Scientist: How does a small protein grip a surface where nonpolar side chains lie among charges of both signs? That is the problem at this site on an HTH marR-type domain-containing protein from Actinomycetes.

The target sequence is: MAVPTVRDVDPLALERQVCFALVTTNRAVLAVYRPLLEPLGLTHPQYLVMLALWDHRKAADADQFPLSVKQIATALQIDSATLSPMLKRLEAQGLITRAKNPADERTTDVMLTQRGIALRERALEIPPAVVERLGVELAELENLHRVLNRINAAAVTAGALQS

The starting 72-residue minibinder is: SPFFHLFNYLSFRSALYRLRNSSDPEDKKRARDELRDFYGVDDDYTEEDIRSVGRGAARQFFRALFFFLRNQ

Folding the sequences together gives this model.
């Protein structure tokens, strides 16, 4: 009696399994972040905003070309209306400021404060703590990151080609 | 990406409903954690802030839905 091969799996069942794994893995990872972010006063989406701002700051011309609200929203793949309350909270915490762009008053610039810049040093502890709690090898996470980037790029290309 | 926005809006509505209406304290806690973790909704969000999050998620949901229907 031959054992059925894996290649005979229903393609629709496989797609649901991948989507389910993505959703449940995201939920589990966010639960790992929660106790690590609480001492910093951040929710995970606020942490992603801060990551975007810290990464932008590495650019040589960051002070001349601050990130706009729309650029942050695009980077996080969320609507500006969803982002707005997050920015209000970060500003109330003294981590960012918001100001109209001098060259285009319809554009709102978002800038780190000194407190927001300094918070990065405390946040450096988060990635290794997450890796430790997950118990996954760094190489596995790097490979996962590459696969996710390929899938994301392919999805964008497929959308552009079809429209 | 379109599936994410559809799922995201429905999950937001579900979590908000459970936070407001569940009689099970553990279910309310899970709903609160979901709102905080996925949508940034914290205890100091006003009703207007929550509506702003909802408008954003709804806009992305309907944009994704209309794109999906147009490309059938």
């Amino acid at each position: 009696m031959a054992v059925p091969t894996v290649r005979d799996v229903d393609p629709l069942a496989l797609e649901r399994q991948v989507c389910f794994a993505l959703v449940t893995t995201n939920r589990a990872v966010l639960a790992v972040y929660r106790p690590l972010l609480e001492p910093l006063g951040l929710t995970h989406p606020q942490y992603l905003v801060m990551l975007a701002l810290w990464d932008h700051r590495k650019a040589a011309d960051a002070d001349q070309f601050p990130l706009s609200v729309k650029q942050i929203a695009t980077a996080l793949q969320i609507d500006s209306a969803t982002l707005s309350p997050m920015l209000k909270r970060l500003e109330a915490q003294g981590l960012i400021t918001r100001a109209k762009n001098p060259a285009d008053e319809r554009t709102t610039d978002v800038m780190l404060t000194q407190r927001g810049i300094a918070l990065r040093e405390r946040a450096l502890e988060i990635p290794p703590a997450v890796v430790e709690r997950l118990g996954v090898e760094l190489a596995e996470l790097e490979n996962l990151h590459r696969v996710l980037n390929r899938i994301n790029a392919a999805a964008v290309t497929a959308g552009a080609l079809q429209s | 990406s379109p599936f994410f926005h559809l799922f995201n809006y429905l999950s937001f509505r579900s979590a908000l409903y459970r936070l407001r209406n569940s009689s099970d304290p553990e279910d309310k806690k899970r709903a609160r954690d979901e709102l905080r973790d996925f949508y940034g909704v914290d205890d100091d969000y006003t009703e207007e802030d929550i509506r702003s999050v909802g408008r954003g998620a709804a806009r992305q949901f309907f944009r994704a839905l209309f794109f999906f229907l147009r490309n059938q």

Colleague: All structures and outcomes here are computed, with no experiment behind them. The binder's second helix meets target Leu30 and Arg34, the following loop reaches target Arg89, and the third helix runs past target Asp79, Pro85 and Lys88. Each design mutates the template, meaning the best binder so far.

Scientist: Would you expect Gln60Leu/Asn71Leu to help the binder engage the target?

Colleague: No, predicted engagement is about the same, so the template stays. In the third helix, Leu60 still rests against target Ile78 and Asp79 but cannot make glutamine's hydrogen bond to the backbone of target Gln77. Position 71 has no lasting contact either way. That hydrogen bond seems dispensable in this pairing.

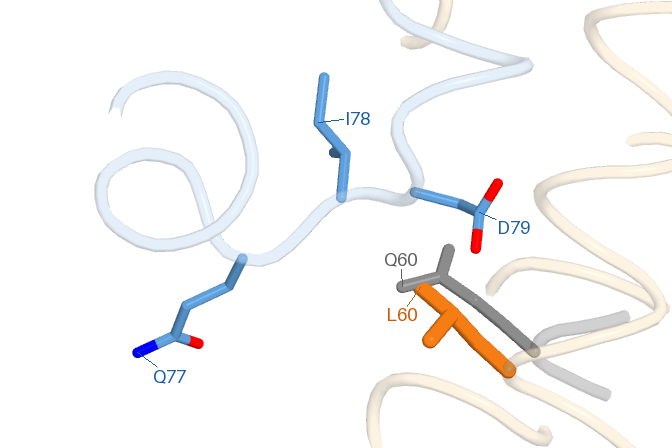
Gln60Leu is shown near target Gln77, Ile78 and Asp79, with the old side chain gray, the new one orange and target residues blue. Each close-up shows one of several predicted models, with close polar atoms joined by dashes; the text counts only contacts that most of the models share.

Scientist: Would you keep Asp33Asn or drop it?

Colleague: Keep it; predicted binding improves, and it becomes the template. This second-helix residue stays against target Arg34 but gives up its charge and salt bridge. Elsewhere, binder Asp42 gains a hydrogen bond to target Gln46, and binder Arg63 a salt bridge to target Asp79. The neutral amide may let the binder settle more favorably overall.

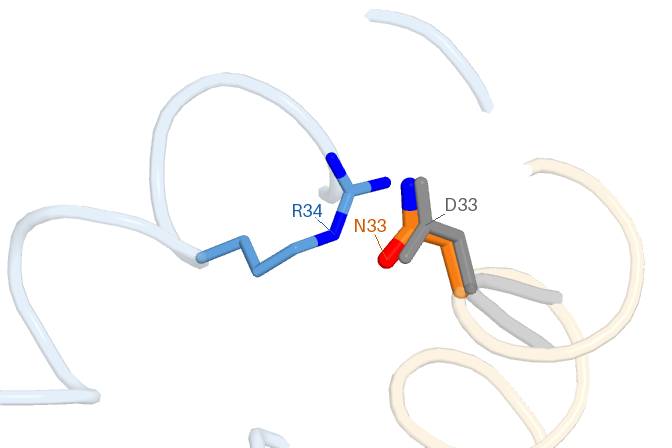
Asp33Asn is shown beside target Arg34.

Scientist: True or false: Asp49Tyr would outperform the template.

Colleague: False, it is predicted to do far worse. Asp49, in the binder's third helix, lies against target Pro85 and forms a salt bridge with target Lys88. The variant has no reliable placement, so its contacts are unknown, but a bulky, neutral ring is probably a poor substitute for a carboxylate beside lysine.

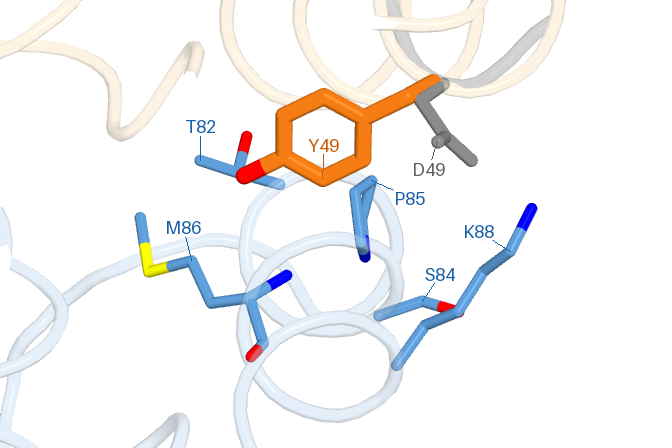
Asp49Tyr is laid onto the template's pose near target Pro85 and Lys88.

Scientist: Is Tyr39Phe/Ser52Leu predicted to improve on the template?

Colleague: No, it is a large step backward. Binder Tyr39, in the second helix, only grazes target Pro45 and Met86. Binder Ser52, in the third, touches target Pro85 and hydrogen-bonds to the backbone of target Ala81. Both mutations remove a hydroxyl, and no dependable binding arrangement emerges. Leucine may break that bond and crowd the site, though neither mutation is tested alone.

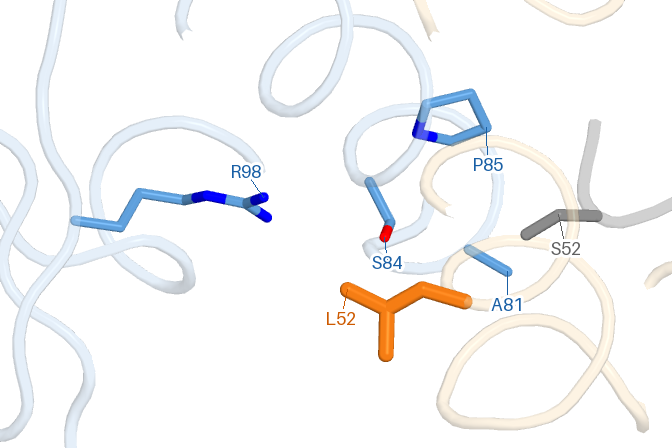
Ser52Leu is laid onto the template's pose near target Ala81 and Pro85.

Scientist: Is Ala57Pro an improvement for binding the target?

Colleague: No, predicted binding is far worse. Binder Ala57 just brushes target Thr82, yet the proline variant cannot be placed with confidence. Proline lacks the backbone amide hydrogen that a helix uses, so it plausibly distorts the third helix and the contacts along it.

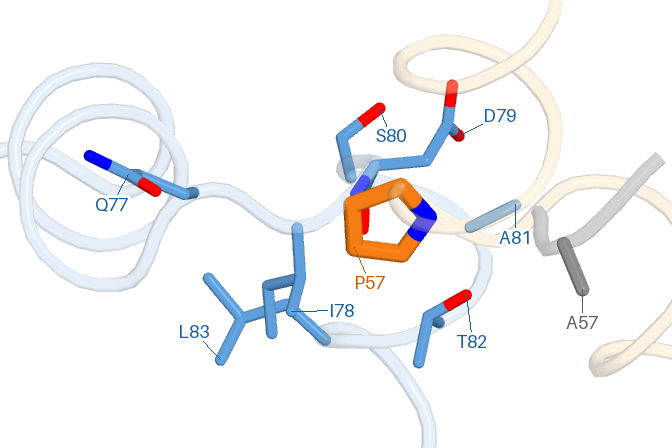
Ala57Pro is laid onto the template's pose beside target residues Gln77 through Leu83.

Scientist: Should Ser52Phe/Gly56Asn help engagement?

Colleague: No, it is expected to hinder it greatly. Phenylalanine cannot reproduce serine's hydrogen bond to target Ala81, and asparagine adds bulk where binder Gly56 skims target Asp79, Ala81 and Thr82. How the variant would sit is uncertain. Either mutation could hold the third helix away from the target.

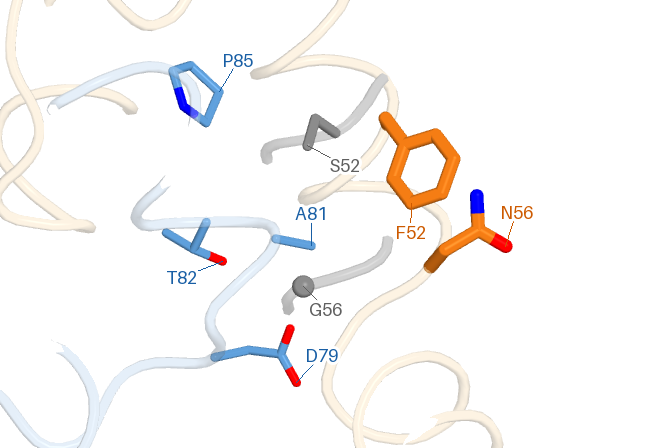
Ser52Phe/Gly56Asn is laid onto the template's pose near target Asp79, Ala81, Thr82 and Pro85.

Scientist: Keep or drop Asn33Gln/Arg63Tyr?

Colleague: Drop it; modelled binding suffers badly. Gln33 still leans on target Arg34, but Tyr63 loses arginine's salt bridge to target Asp79 and finds no stable partner. Binder Asp42 also loses its bond to target Gln46, while binder Phe7 gains contact with target Val23. The missing positive charge is a reasonable suspect, although the longer amide at position 33 may contribute.

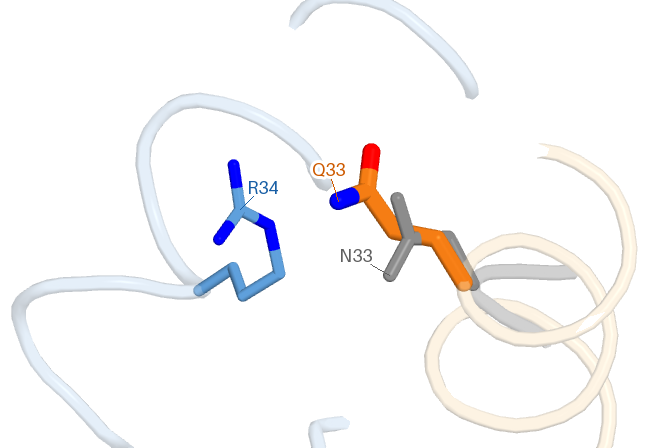
Asn33Gln is shown beside target Arg34.

Scientist: True or false: Phe38Leu/Ala57Leu would outperform the template.

Colleague: True, it is predicted to bind better, and both mutations join Asp33Asn in the template. In the second helix, Leu38 keeps the contact with target Leu30 but gives up the one with target Arg27. Leu57, like alanine, hardly reaches target Thr82. Binder Phe7 picks up target Val23, and binder Asp42 loses its bond to target Gln46. Leucine suits both helices and nonpolar neighbors, but these contacts do not clearly explain the gain or show which mutation supplies it.

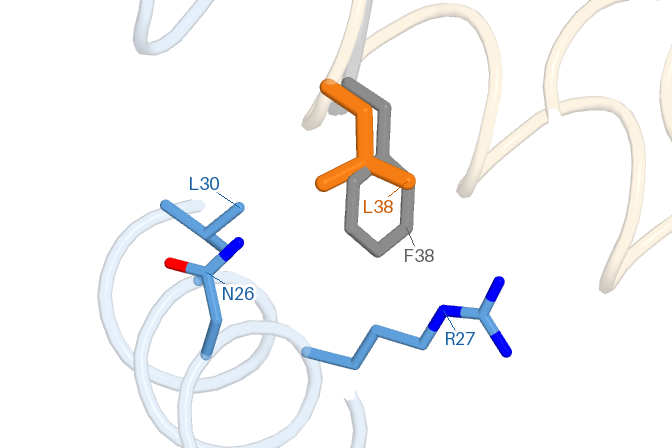
Phe38Leu is shown with target Asn26, Arg27 and Leu30.

Scientist: Do the predictions make Gly56Leu/Asn71Ser an improvement?

Colleague: No, a large step backward, with no trustworthy placement on the target. Binder Asn71 has only a glancing contact with target Ser163, while binder Gly56 faces target Asp79, Ala81 and Thr82 within the main interface. I suspect leucine is too large there, though the paired mutation leaves that open.

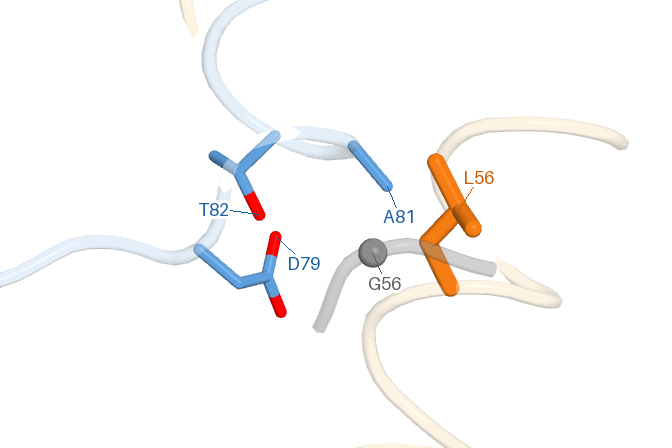
Gly56Leu is shown with target Asp79, Ala81 and Thr82.

Scientist: Is Arg59Asp an improvement over the template?

Colleague: No, predicted binding is worse. Arg59, in the binder's third helix, lies against target Asp79 and forms a salt bridge with it. Aspartate puts a negative charge beside that carboxylate, presumably turning attraction into repulsion.

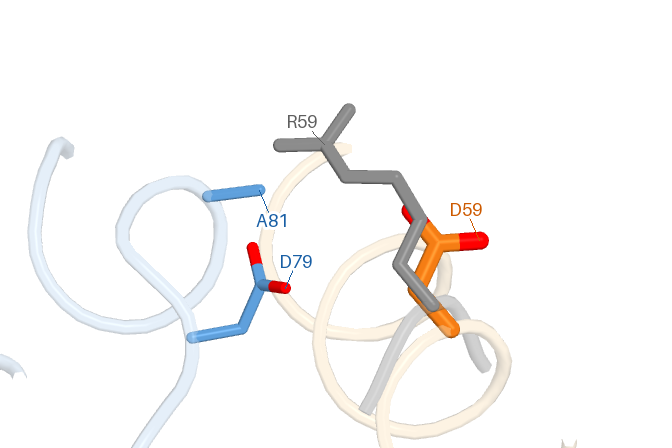
Arg59Asp is shown with target Asp79 and Ala81.

Scientist: Would you expect Gly40Met to help?

Colleague: No, it is predicted to hinder binding severely. Gly40, in the loop after the binder's second helix, lightly touches target Thr43, Pro45 and Gln46. Methionine nestles against target Pro45, Ile78 and Met86, and binder Phe67 gains contact with target Gly159. That added packing does not explain the loss. The loop may need a backbone shape that glycine adopts more easily.

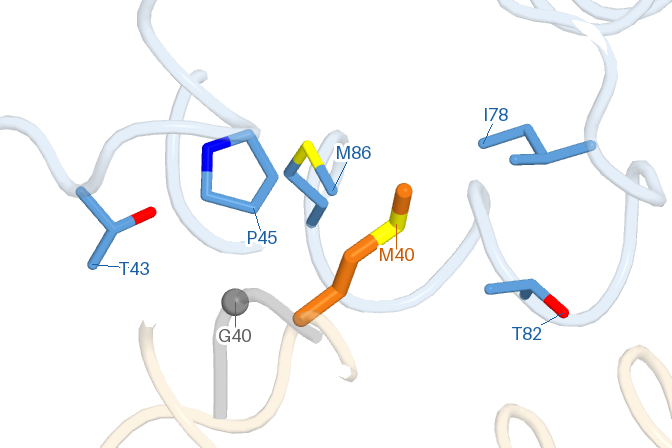
Gly40Met is shown with target Thr43, Pro45, Ile78, Thr82 and Met86.

Scientist: Would you keep Gly56Ser or drop it?

Colleague: Drop it; computed binding falls sharply. Where glycine made only slight contact, serine hydrogen-bonds to target Asp79 and Thr82. However, binder Ser52 loses its packing against target Pro85, binder Arg59 its packing against target Asp79, and binder Gln60 its bond to target Gln77. Even a small side chain appears to unseat this helix, which also fits the designs carrying asparagine and leucine here.

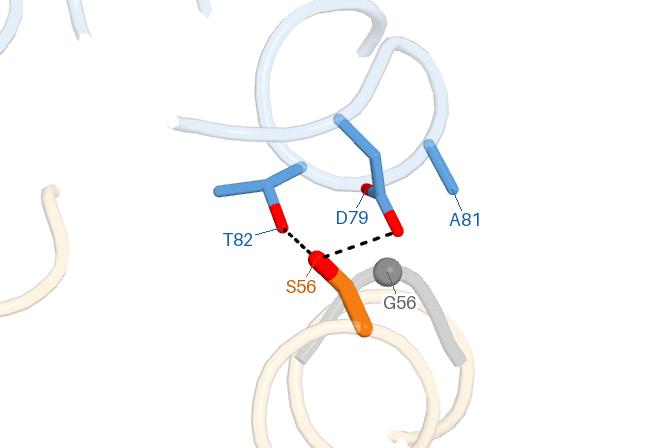
Gly56Ser is shown with target Asp79, Ala81 and Thr82.

Scientist: True or false: Val53Ile would outperform the template.

Colleague: False, it is expected to underperform. In the template's third helix, Val53 sits lightly over target Ala81, Thr82 and Pro85. Isoleucine makes fuller contact with that proline, but its extra carbon may fit the space less comfortably.

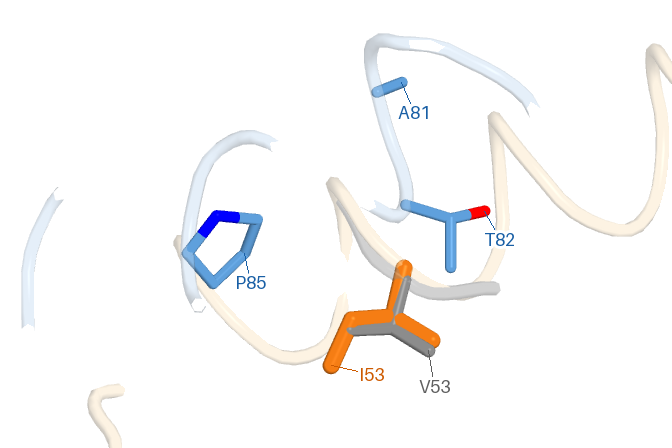
Val53Ile is shown with target Ala81, Thr82 and Pro85.

Scientist: Is Tyr45Arg/Arg63Ile predicted to be an improvement?

Colleague: No, a step backward. The binder's loop loses tyrosine's contact with target Pro85, and its third helix loses a salt bridge to target Asp79. Neither replacement finds a lasting partner. New contacts from binder Val53 to target Pro85 and binder Gln60 to target Asp79 apparently cannot compensate. Aromatic rings pack well against proline, so either loss could matter.

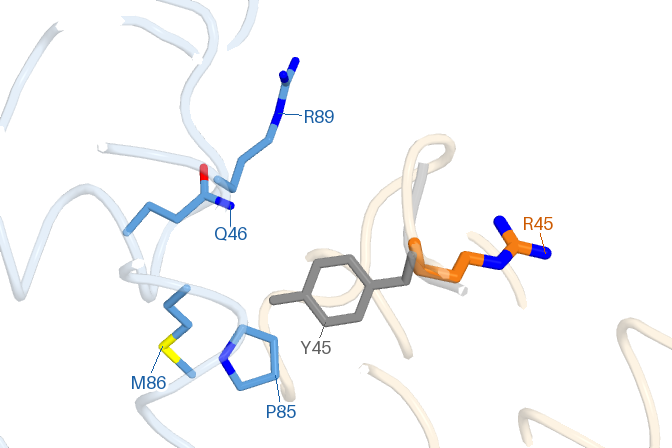
Tyr45Arg is shown with target Gln46, Pro85, Met86 and Arg89.

Scientist: Is Val53Leu an improvement for binding?

Colleague: No, it is modelled to bind worse. Leucine presses against target Thr82, which valine only grazed. The backbone of binder Leu57 gains a hydrogen bond to that threonine, and binder Phe67 reaches target Gly159. Since isoleucine also adds contact and fares worse, valine's smaller size seems to suit this spot.

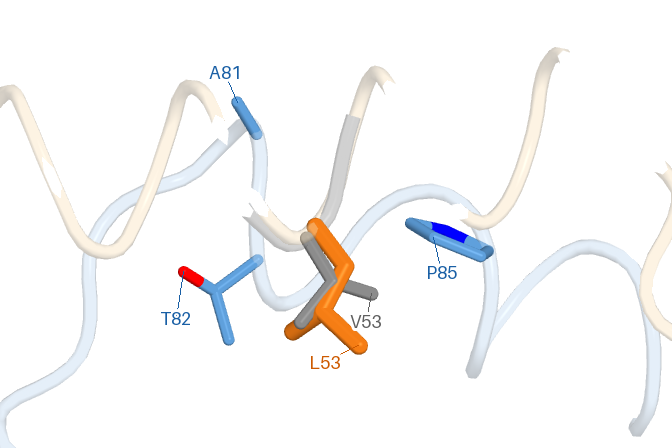
Val53Leu is shown with target Ala81, Thr82 and Pro85.

Scientist: Would you expect Tyr39Val to help engagement?

Colleague: No, the prediction is that it hinders it. Like tyrosine, valine brushes target Pro45 and Met86, and it also skims target Thr82. Binder Ser52 and Arg59 lose their packing against target Pro85 and Asp79, respectively, while binder Gln60 gains packing and a hydrogen bond to that aspartate's backbone. The ring may help position the third helix despite touching the target so little.

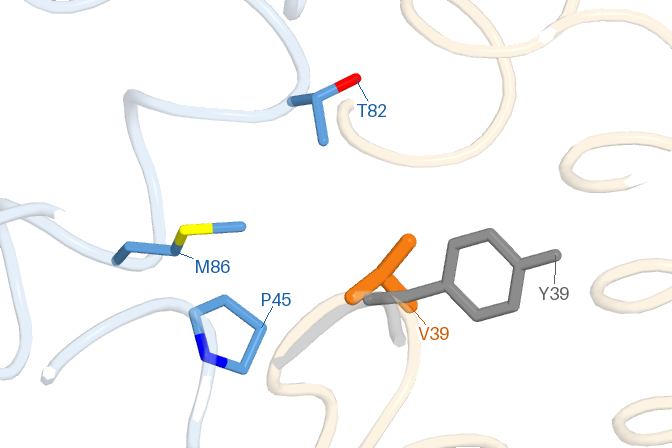
Tyr39Val is shown with target Pro45, Thr82 and Met86.

Scientist: Keep or drop Val53Ile/Gln60Arg?

Colleague: Drop it; predicted binding suffers greatly. Ile53 adds packing against target Pro85 and a hydrogen bond from its own backbone to target Thr82. Arg60 retains glutamine's contacts with target Gln77 and Ile78 and also touches target Asp79. Val53Ile alone is less damaging, suggesting that arginine adds a cost in this combination, though the contacts do not reveal why.

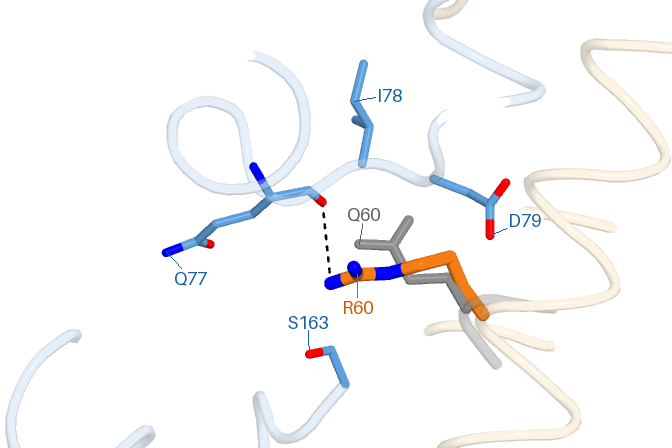
Gln60Arg is shown with target Gln77, Ile78, Asp79 and Ser163.

Scientist: Which design is best overall?

Colleague: The one carrying Asp33Asn/Phe38Leu/Ala57Leu, which is predicted to bind far better than the start and has a confidently modelled interface.

Its sequence is: SPFFHLFNYLSFRSALYRLRNSSDPEDKKRARNELRDLYGVDDDYTEEDIRSVGRGLARQFFRALFFFLRNQ

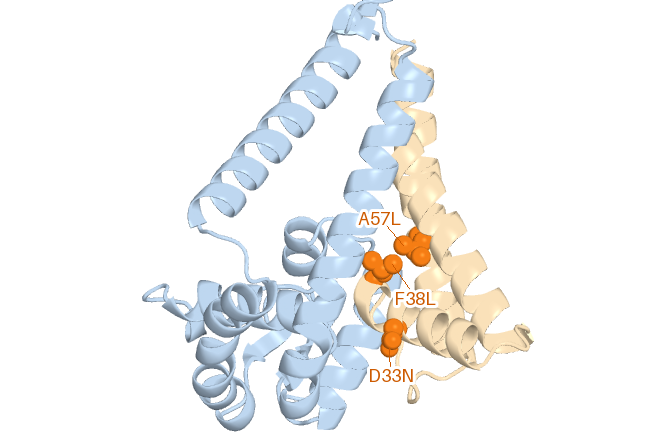
The final complex is shown with the target pale blue, the binder pale orange and the Asp33Asn/Phe38Leu/Ala57Leu side chains as orange spheres.

Scientist: What does this target want from a binder?

Colleague: The predictions favor matched charges around a closely fitting third helix. Binder Arg59 and Arg63 pair with target Asp79, binder Asp49 with target Lys88, binder Asp42 and Asp44 with target Arg89, and binder Asp37 with target Arg34. At binder position 33, however, neutral asparagine is preferred to another acid.

The favored design also sets binder Phe7, Leu38 and Tyr45 against nonpolar target Val23, Leu30 and Pro85, respectively, with Leu38 supported only in combination with binder Leu57. Binder Ser52 and Gln60 offer hydrogen bonds to the target's backbone, though the glutamine seems replaceable by leucine.

On the binder, the predictions favor keeping glycine at 40 and 56, valine at 53 and tyrosine at 39. They argue against proline at 57, an acid at 59, and extra bulk along the face formed by 49, 52, 53 and 56, even where a larger side chain makes new contacts.